Minibinder substitutions against an Fe2OG dioxygenase domain-containing protein

Target, an Fe2OG dioxygenase domain-containing protein from Pseudomonadota: MPLVRNNERVMVEAPGWVALLWQRLGQVALPAVGTRVAQGLPKDLRFYKYAPGQRFKMHKDGPWMESGLTSQLTLLVYLNDDFSGGTTDFREFAVAPRTGSALLFVHDTWHEGTAVTEGTKYVLRSDVLYG

Starting minibinder, 64 residues: MEKEFFYEIEEYLSPDGDLKVISIKEYEIKNGEKILTKIIIIIDLPSFSDKESVKQLIDIIENR

Computed backbone of the complex, before any changes:
């Protein structure tokens, strides 16, 4: 039996990728939340793998706290799109993954990762820290 | 009394012209004040759609 990955989540310290991702986001006017403004990303990245039948049920994300900052936005980067299903579904609409597209939303937003029906979905997850 | 919402939907290019951005913001109107209740932003990141970079990222989870 080849190596089987039973864990759908991996957290990895990836400063080079964090820096690149933050640099690209610097060209986007991220909104203020109250008096707080976007400051950076956490030092670790999360990687998710969805096999057929796997999903992330409707939920809201919690904040991440690091270096005296508190996150306000969830950041997803879709790493592939050669699968079926696996949309990021908000109650009002769904986002179909496209390789290299990023999705940002306020943590206090109901969303789900709908079931993958064919293929394997890979997603990078981070947060945007505010202060 | 029904809640009152205000929506902003924008599509634009980043200042350097490299990123296509779609922004969806929802505000609740409460006592005459707009309070941001939802934001969804979709951005194309060319440096994360390159085949070599994507393979390196996928390998992180596959080879842990």
């Amino acid at each position: 039996m080849p190596l089987v990955r039973n864990n759908e989540r991996v957290m990895v310290e990836a400063p080079g990728w964090v820096a690149l991702l933050w640099q690209r986001l610097g060209q986007v006017a991220l909104p203020a939340v109250g008096t707080r403004v976007a400051q950076g990303l956490p030092k670790d990245l999360r990687f998710y793998k969805y096999a057929p039948g796997q999903r992330f049920k409707m939920h809201k994300d919690g904040p991440w706290m690091e270096s005296g900052l508190t996150s306000q936005l969830t950041l997803l980067v879709y790493l592939n799109d050669d699968f079926s299903g696996g949309t990021t579904d908000f109650r009002e609409f769904a986002v179909a993954p496209r390789t290299g597209s990023a999705l940002l939303f306020v943590h206090d937003t109901w969303h789900e990762g709908t079931a993958v029906t064919e293929g394997t979905k890979y997603v990078l997850r981070s947060d945007v820290l505010y202060g | 009394m029904e809640k009152e919402f205000f929506y902003e939907i924008e599509e634009y290019l980043s200042p350097d012209g490299d990123l296509k951005v779609i922004s969806i913001k929802e505000y609740e109107i409460k006592n005459g004040e707009k309070i941001l209740t939802k934001i969804i932003i979709i951005i194309d990141l060319p440096s994360f759609s390159d085949k070599e970079s994507v393979k390196q990222l996928i390998d992180i989870i596959e080879n842990r």

The binder's third strand pairs with the target strand running from Ala102 to Val106. A binder loop, residues 14 to 19, lies against target Arg24 and Gln27, and the binder's helix covers a largely hydrophobic surface formed by target Val12, Trp17, Phe47, Leu79 and Tyr122. All structures and outcomes here are computed predictions, not measurements. Each trial makes substitutions in the reference, meaning the best binder so far.

1. Ile41Glu + Ile58Tyr. Strand residue Ile41 rests on target Leu104 and pairs with its backbone, while helix residue Ile58 touches target Leu79 and Tyr122. The variant's predicted grip is looser than the reference's. No reliable pose emerges. Burying a charge beside a leucine is a plausible cause, though the tyrosine may contribute.

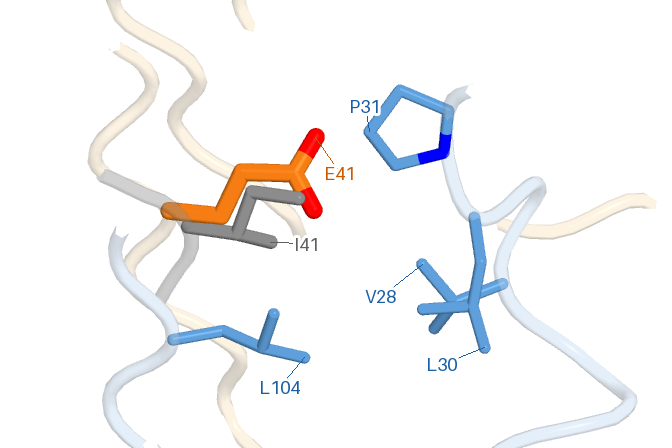
Ile41Glu beside target Val28, Pro31 and Leu104, with the old side chain gray, the new one orange and target residues blue. These views use one predicted model apiece and draw its polar contacts as dashes; only those that persist from model to model count as bonds in the text.

2. Ile60Trp + Glu62Phe. In the helix, Ile60 touches target Val12 and Phe47, and Glu62 makes a salt bridge to target Lys49 and a hydrogen bond to Tyr122. Due to this pair, the modelled interaction is undermined. Trp60 keeps only Val12, while Phe62 spreads across the target's sheet. Its added surface probably fails to repay the lost polar bonds and packing.

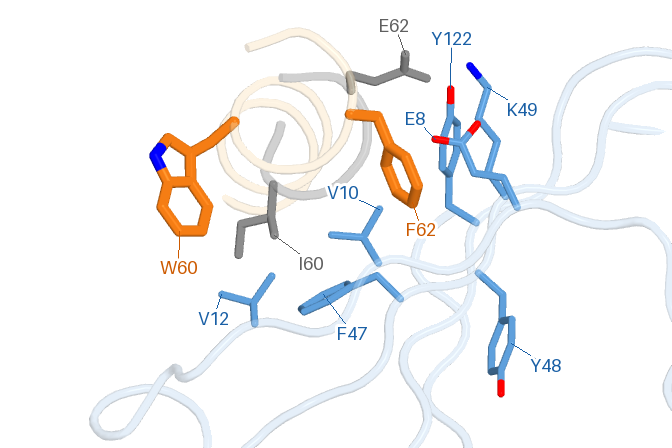
Ile60Trp + Glu62Phe with target Val12, Phe47, Lys49 and Tyr122.

3. Ile43Ser + Leu57Lys. Strand residue Ile43 sits against target Val28 and Leu104, and helix residue Leu57 against target Trp17, Phe47 and Leu79. In this model, the pair appears to leave the binder worse at binding. The binder cannot be placed with confidence, likely because two hydrophobic patches now face polar side chains.

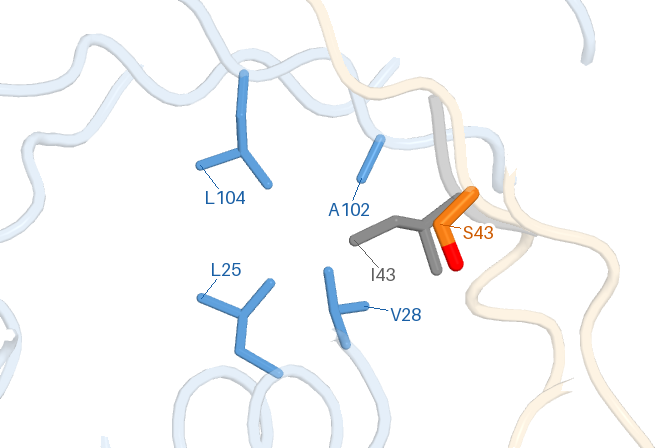
Ile43Ser with target Leu25, Val28, Ala102 and Leu104.

4. Ser14Thr + Ile43Met + Asn63Trp. Ser14 touches target Gln27, Ile43 meets target Val28 and Leu104, and Asn63 has no steady partner. The predicted outcome is a loss of binding. Trp63 lies broadly around target Phe47, but Thr14 only grazes Gln27 and Met43 leaves Leu104. A poorer fit at the loop or strand may outweigh the tryptophan's contacts.

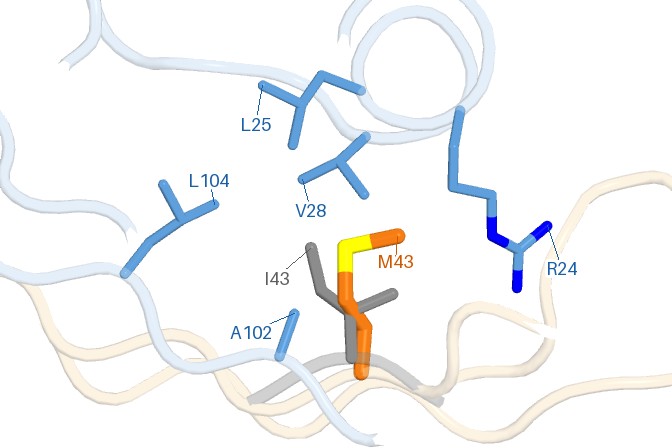
Ile43Met with target Val28, Ala102 and Leu104.

5. Asp16Ser + Leu45Tyr + Ile58Leu. Asp16 touches target Gln27, and Ile58 target Leu79 and Tyr122. Just past the third strand, Leu45 nestles against target Val77 and Ala102 and bonds to the Gly100 backbone. Predicted verdict: loss. Ser16 hydrogen-bonds to Gln27 and Leu58 keeps both partners, but Tyr45 gives up the leucine's contacts, suggesting that its ring does not fit.

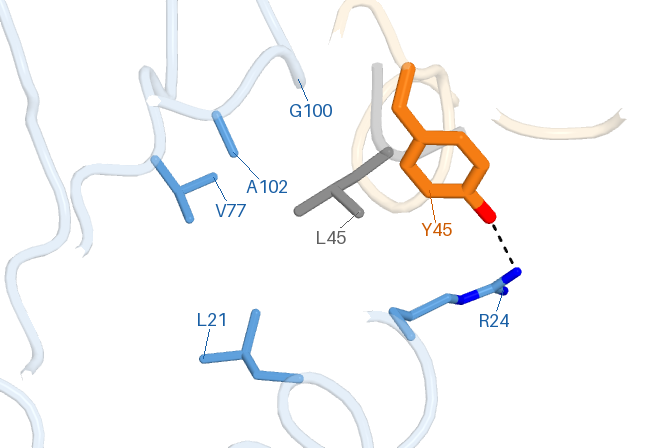
Leu45Tyr with target Val77, Gly100 and Ala102.

6. Thr37Lys + Ile41Phe. On the third strand, Thr37 has no lasting contact and Ile41 rests on target Leu104. The computed grip is about as tight as before, so the reference stays. Lys37 brushes target Val106, while Phe41 keeps the backbone pairing and also reaches target Val28 and Pro31. This patch seems to accept a larger hydrophobic group.

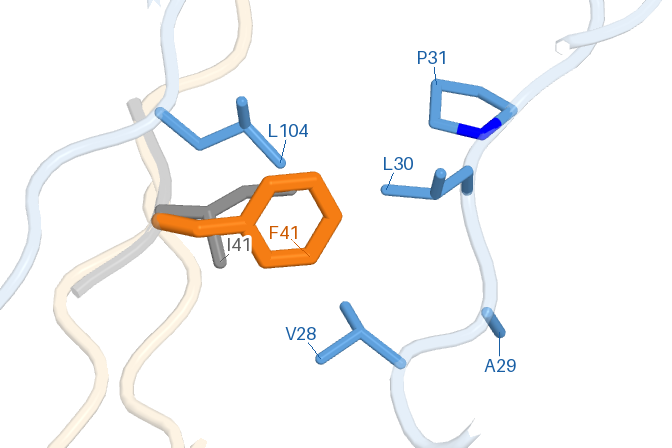
Ile41Phe with target Val28, Pro31 and Leu104.

7. Lys38Tyr + Ile43Tyr. Lys38 forms a salt bridge with target Glu92 and touches Thr109, and Ile43 meets target Val28 and Leu104. Due to these substitutions, the predicted interaction is severely undermined. There is no trustworthy pose to inspect. Tyrosine cannot replace the salt bridge, and a ring at position 43 may crowd the paired strands.

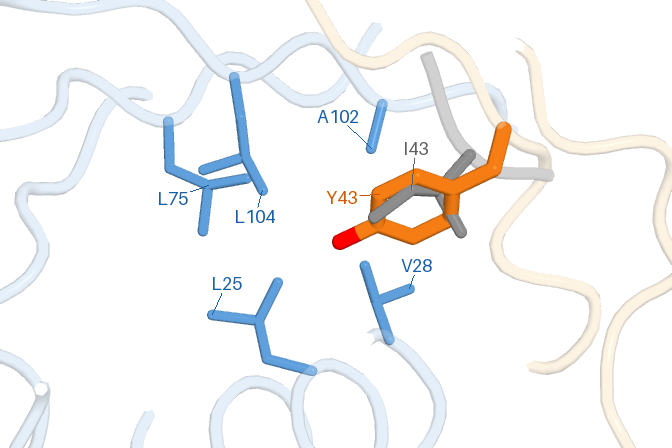
Ile43Tyr with target Leu25, Val28, Leu75 and Leu104.

8. Gln56Glu + Ile60Tyr + Asn63Gly. Along the helix, Gln56 touches target Trp17, Ile60 touches target Val12 and Phe47, and Asn63 has no regular partner. In this model, the binder appears about as good at binding as the reference, which stays. None of the new residues holds a steady contact, and the contacts do not explain why the lost packing is tolerated.

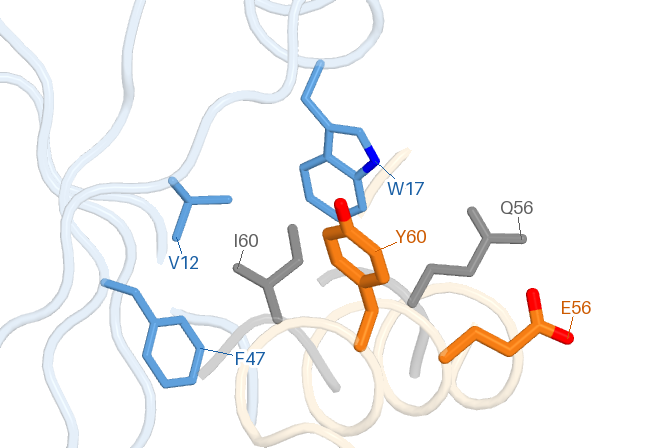
Gln56Glu + Ile60Tyr with target Val12, Trp17 and Phe47.

9. Ile58Met + Ile61Ser. Ile58 touches target Leu79 and Tyr122, and Ile61 spans a wide patch including target Val10, Phe47 and Lys49. The predicted outcome is no real change in binding, and neither substitution is kept. Ser61 retains only Phe47, while Met58 adds target Asn80. Either Ile61 matters less than its footprint suggests, or the methionine compensates.

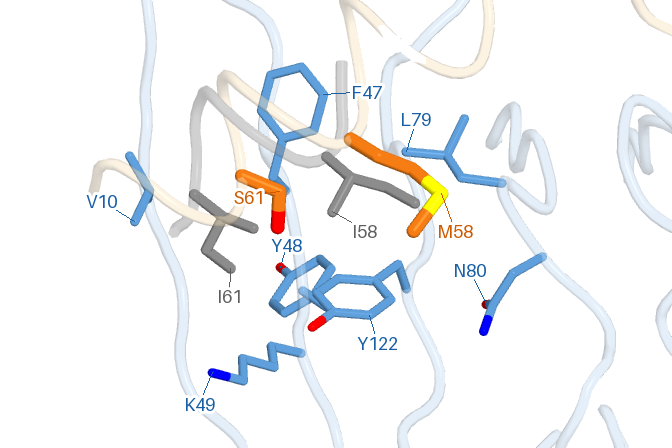
Ile58Met + Ile61Ser with target Phe47, Leu79, Asn80 and Tyr122.

10. Ile41Thr + Glu62Lys + Asn63Gln. Ile41 rests on target Leu104, Glu62 bonds to target Lys49 and Tyr122, and Asn63 lacks a steady contact. Predicted verdict: loss. The binder's placement becomes uncertain. Lys62 would face a like charge at Lys49, and Thr41 offers less hydrophobic surface, so either could be responsible.

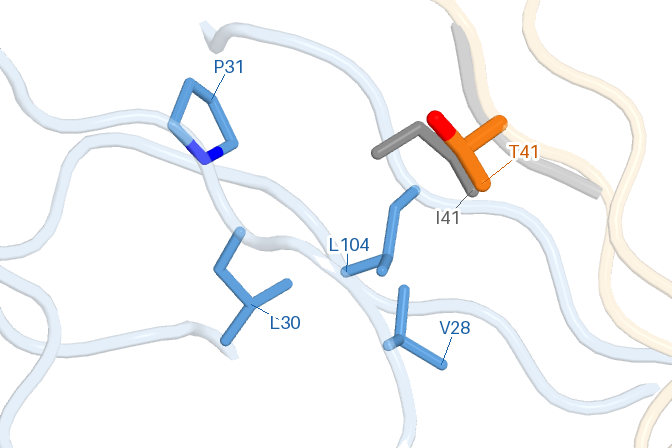
Ile41Thr with target Val28, Pro31 and Leu104.

11. Pro15Lys + Leu19Asp + Glu62Asp. In the loop, Pro15 grazes target Gln27 and Leu19 lies against target Arg24 and Gln27. Glu62 bonds to target Lys49 and Tyr122. The variant's predicted grip is far tighter, and it becomes the reference. Binder Asp19 and the unchanged Asp16 both form salt bridges with Arg24, Lys15 makes a backbone hydrogen bond with Gln27, and Asp62 keeps both polar bonds. Replacing proline frees a backbone NH, and acidic groups complement arginine, so the loop is the likely source of the gain, although no substitution is isolated.

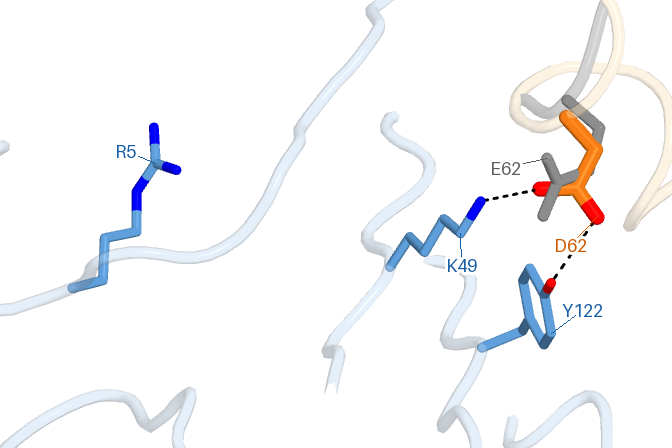
Glu62Asp with target Arg5, Lys49 and Tyr122.

12. Asp18Ile + Glu26Gln. Loop residue Asp18 hardly reaches target Arg24, and Glu26, on the second strand, sits near the like charge of target Glu92. Due to this pair, the modelled interaction is reinforced, and the variant becomes the reference. Ile18 lies against Arg24, Gln26 hydrogen-bonds to Glu92, and binder Lys38 gains a bond to the backbone of target Phe90. Relieved repulsion and added packing may both help.

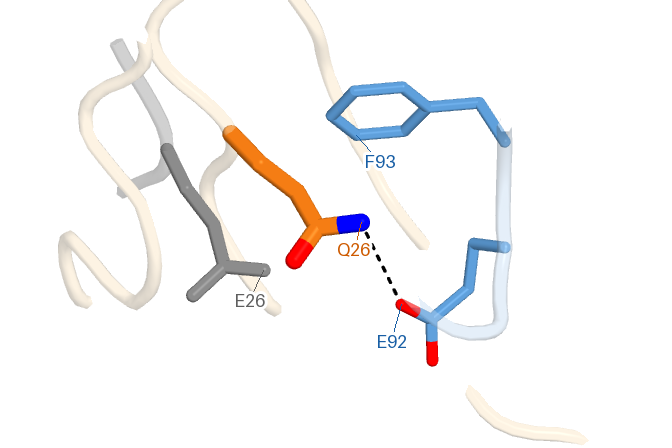
Glu26Gln with target Glu92 and Phe93.

13. Ile41Leu + Ser49Ala + Val54Ser. Ile41 now touches target Pro31 as well as Leu104, loop residue Ser49 touches target Thr99, and helix residue Val54 skims target Leu79 and Thr99. In this model, the set appears to leave the binder worse at binding. Leu41 misses Pro31 and Ala49 makes only glancing contacts, though Ser54 meets Leu79. Leucine's different branching may suit the strand less well.

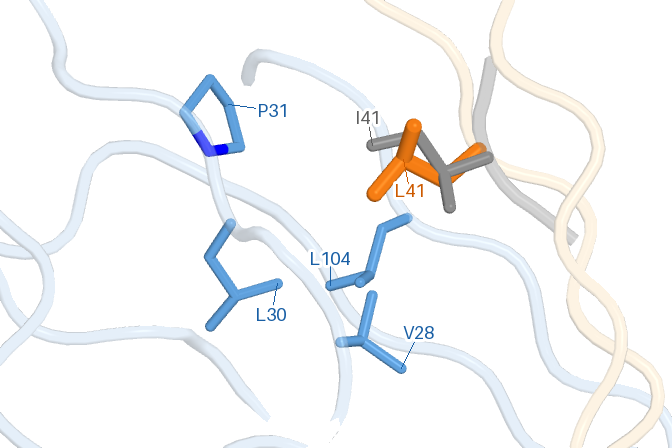
Ile41Leu with target Val28, Pro31 and Leu104.

14. Ser49Ala + Ile60Tyr. Ser49 touches target Thr99, and Ile60 target Val12 and Phe47. The predicted outcome is a large loss of binding. Ala49 only brushes Thr99, Tyr60 only brushes Val12, and binder Gln56, Leu57 and Ile58 each lose a partner. Tyrosine may unseat the helix in this sequence, although it is tolerated in the different setting of trial 8.

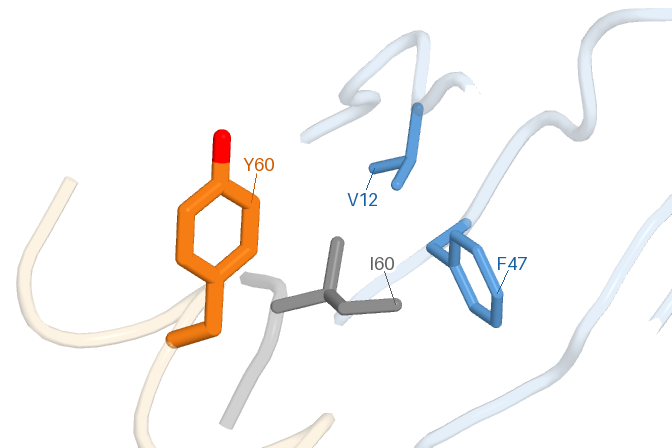
Ile60Tyr with target Val12 and Phe47.

15. Lys20Arg + Asp50Glu + Val54Ser. Lys20, on the second strand, and loop residue Asp50 have no steady partners, while Val54 skims target Leu79 and Thr99. Predicted verdict: loss. Contacts at positions 50 and 54 are unchanged, but Arg20 comes close to target Arg98. Repulsion is one possible cause, and losing the hydrophobic valine is another.

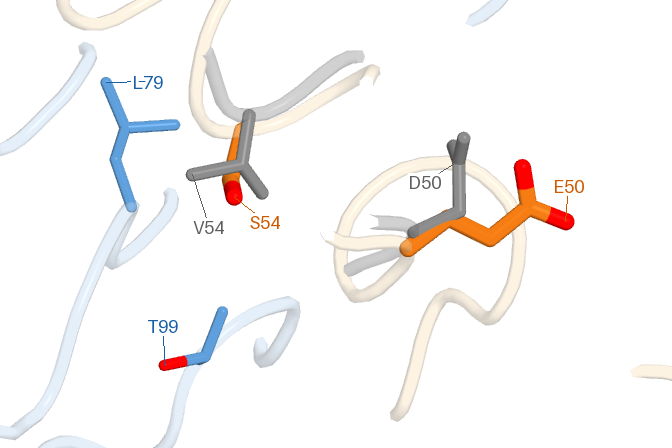
Asp50Glu + Val54Ser with target Leu79 and Thr99.

16. Val54Ser + Ile60Tyr. Val54 lightly touches target Leu79 and Thr99, and Ile60 sits on target Val12 and Phe47. The variant's computed grip is far looser. Ser54 makes the same light contacts, while Tyr60 keeps Val12 but loses Phe47. The parallel with trial 14 points toward the tyrosine.

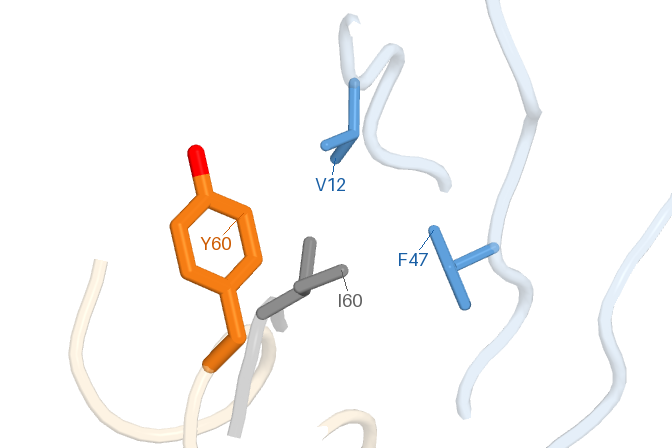
Ile60Tyr beside target Val12 and Phe47.

17. Phe6Val + Ile60Tyr. Phe6, on the first strand, has no steady target contact, and Ile60 sits on target Val12 and Phe47. Due to this pair, the predicted interaction is badly undermined. Val6 gains no partner and Tyr60 scarcely meets Val12. Ile60Tyr is common to three large losses from this reference, making it the likely cause, though trial 8 shows that context matters.

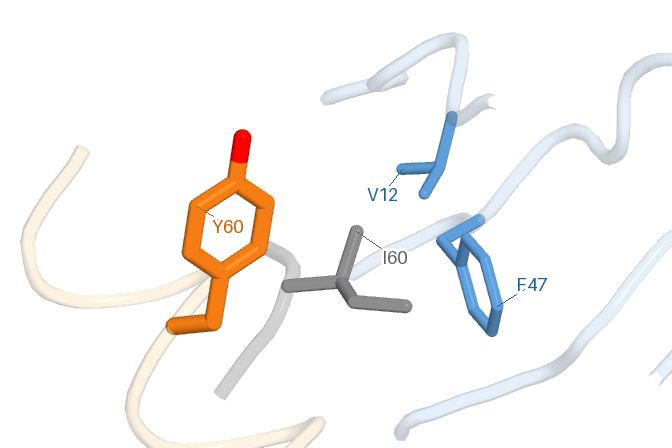
Ile60Tyr shown with target Val12 and Phe47.

18. Asp16Lys + Ser49Phe + Ile58Glu. Asp16 bonds to target Arg24 and Gln27, Ser49 touches target Thr99, and Ile58 meets target Leu79 and Tyr122. In this model, the set appears to leave the binder much worse at binding. Lys16 loses both bonds, Glu58 keeps only Tyr122, and Phe49 settles on Leu79. Reversing the charge beside Arg24 and putting an acid on a hydrophobic surface probably both hurt.

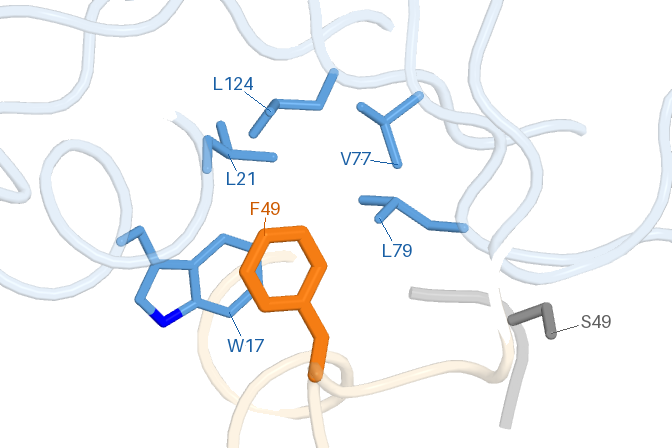
Ser49Phe, with the old binder laid onto the new pose, near target Trp17, Val77 and Leu79.

The best design is that of trial 12, which carries Pro15Lys + Asp18Ile + Leu19Asp + Glu26Gln + Glu62Asp. It has a confidently modelled interface and is predicted to bind far better than the start.

Final sequence: MEKEFFYEIEEYLSKDGIDKVISIKQYEIKNGEKILTKIIIIIDLPSFSDKESVKQLIDIIDNR

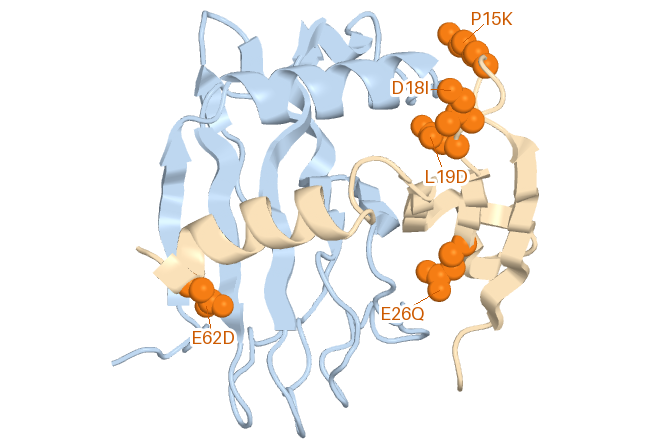
The whole final complex, with the target pale blue, the binder pale orange and side chains that differ from the start as orange spheres.

The predictions favor a hydrophobic binder strand paired with the target's backbone, with isoleucine at 41 (phenylalanine appears tolerated), isoleucine at 43 and leucine at 45. They also favor keeping binder Phe48, Leu57, Ile58 and Ile60 over the hydrophobic surface around target Trp17, Phe47 and Leu79, although Phe48 is never varied. Methionine at 58 and serine at 61 are tolerated together.

Around this core, the predictions favor matched polar groups. Binder Asp16 and Asp19 face target Arg24, with hydrophobic Ile18 alongside, and a non-proline residue at 15 bonds to the backbone of target Gln27. Binder Lys38 and neutral Gln26 meet target Glu92, and an acid at 62 meets target Lys49 and Tyr122.

The predictions disfavor polar or charged residues at binder positions 41, 43, 57 and 58, tyrosine at 43 or 45, large aromatics at 60 in most settings tried, and like charges near target Arg24, Lys49, Glu92 or Arg98. Added aromatic contact brings no predicted gain in these trials. Because every trial combines substitutions, each preference for a single position remains an inference.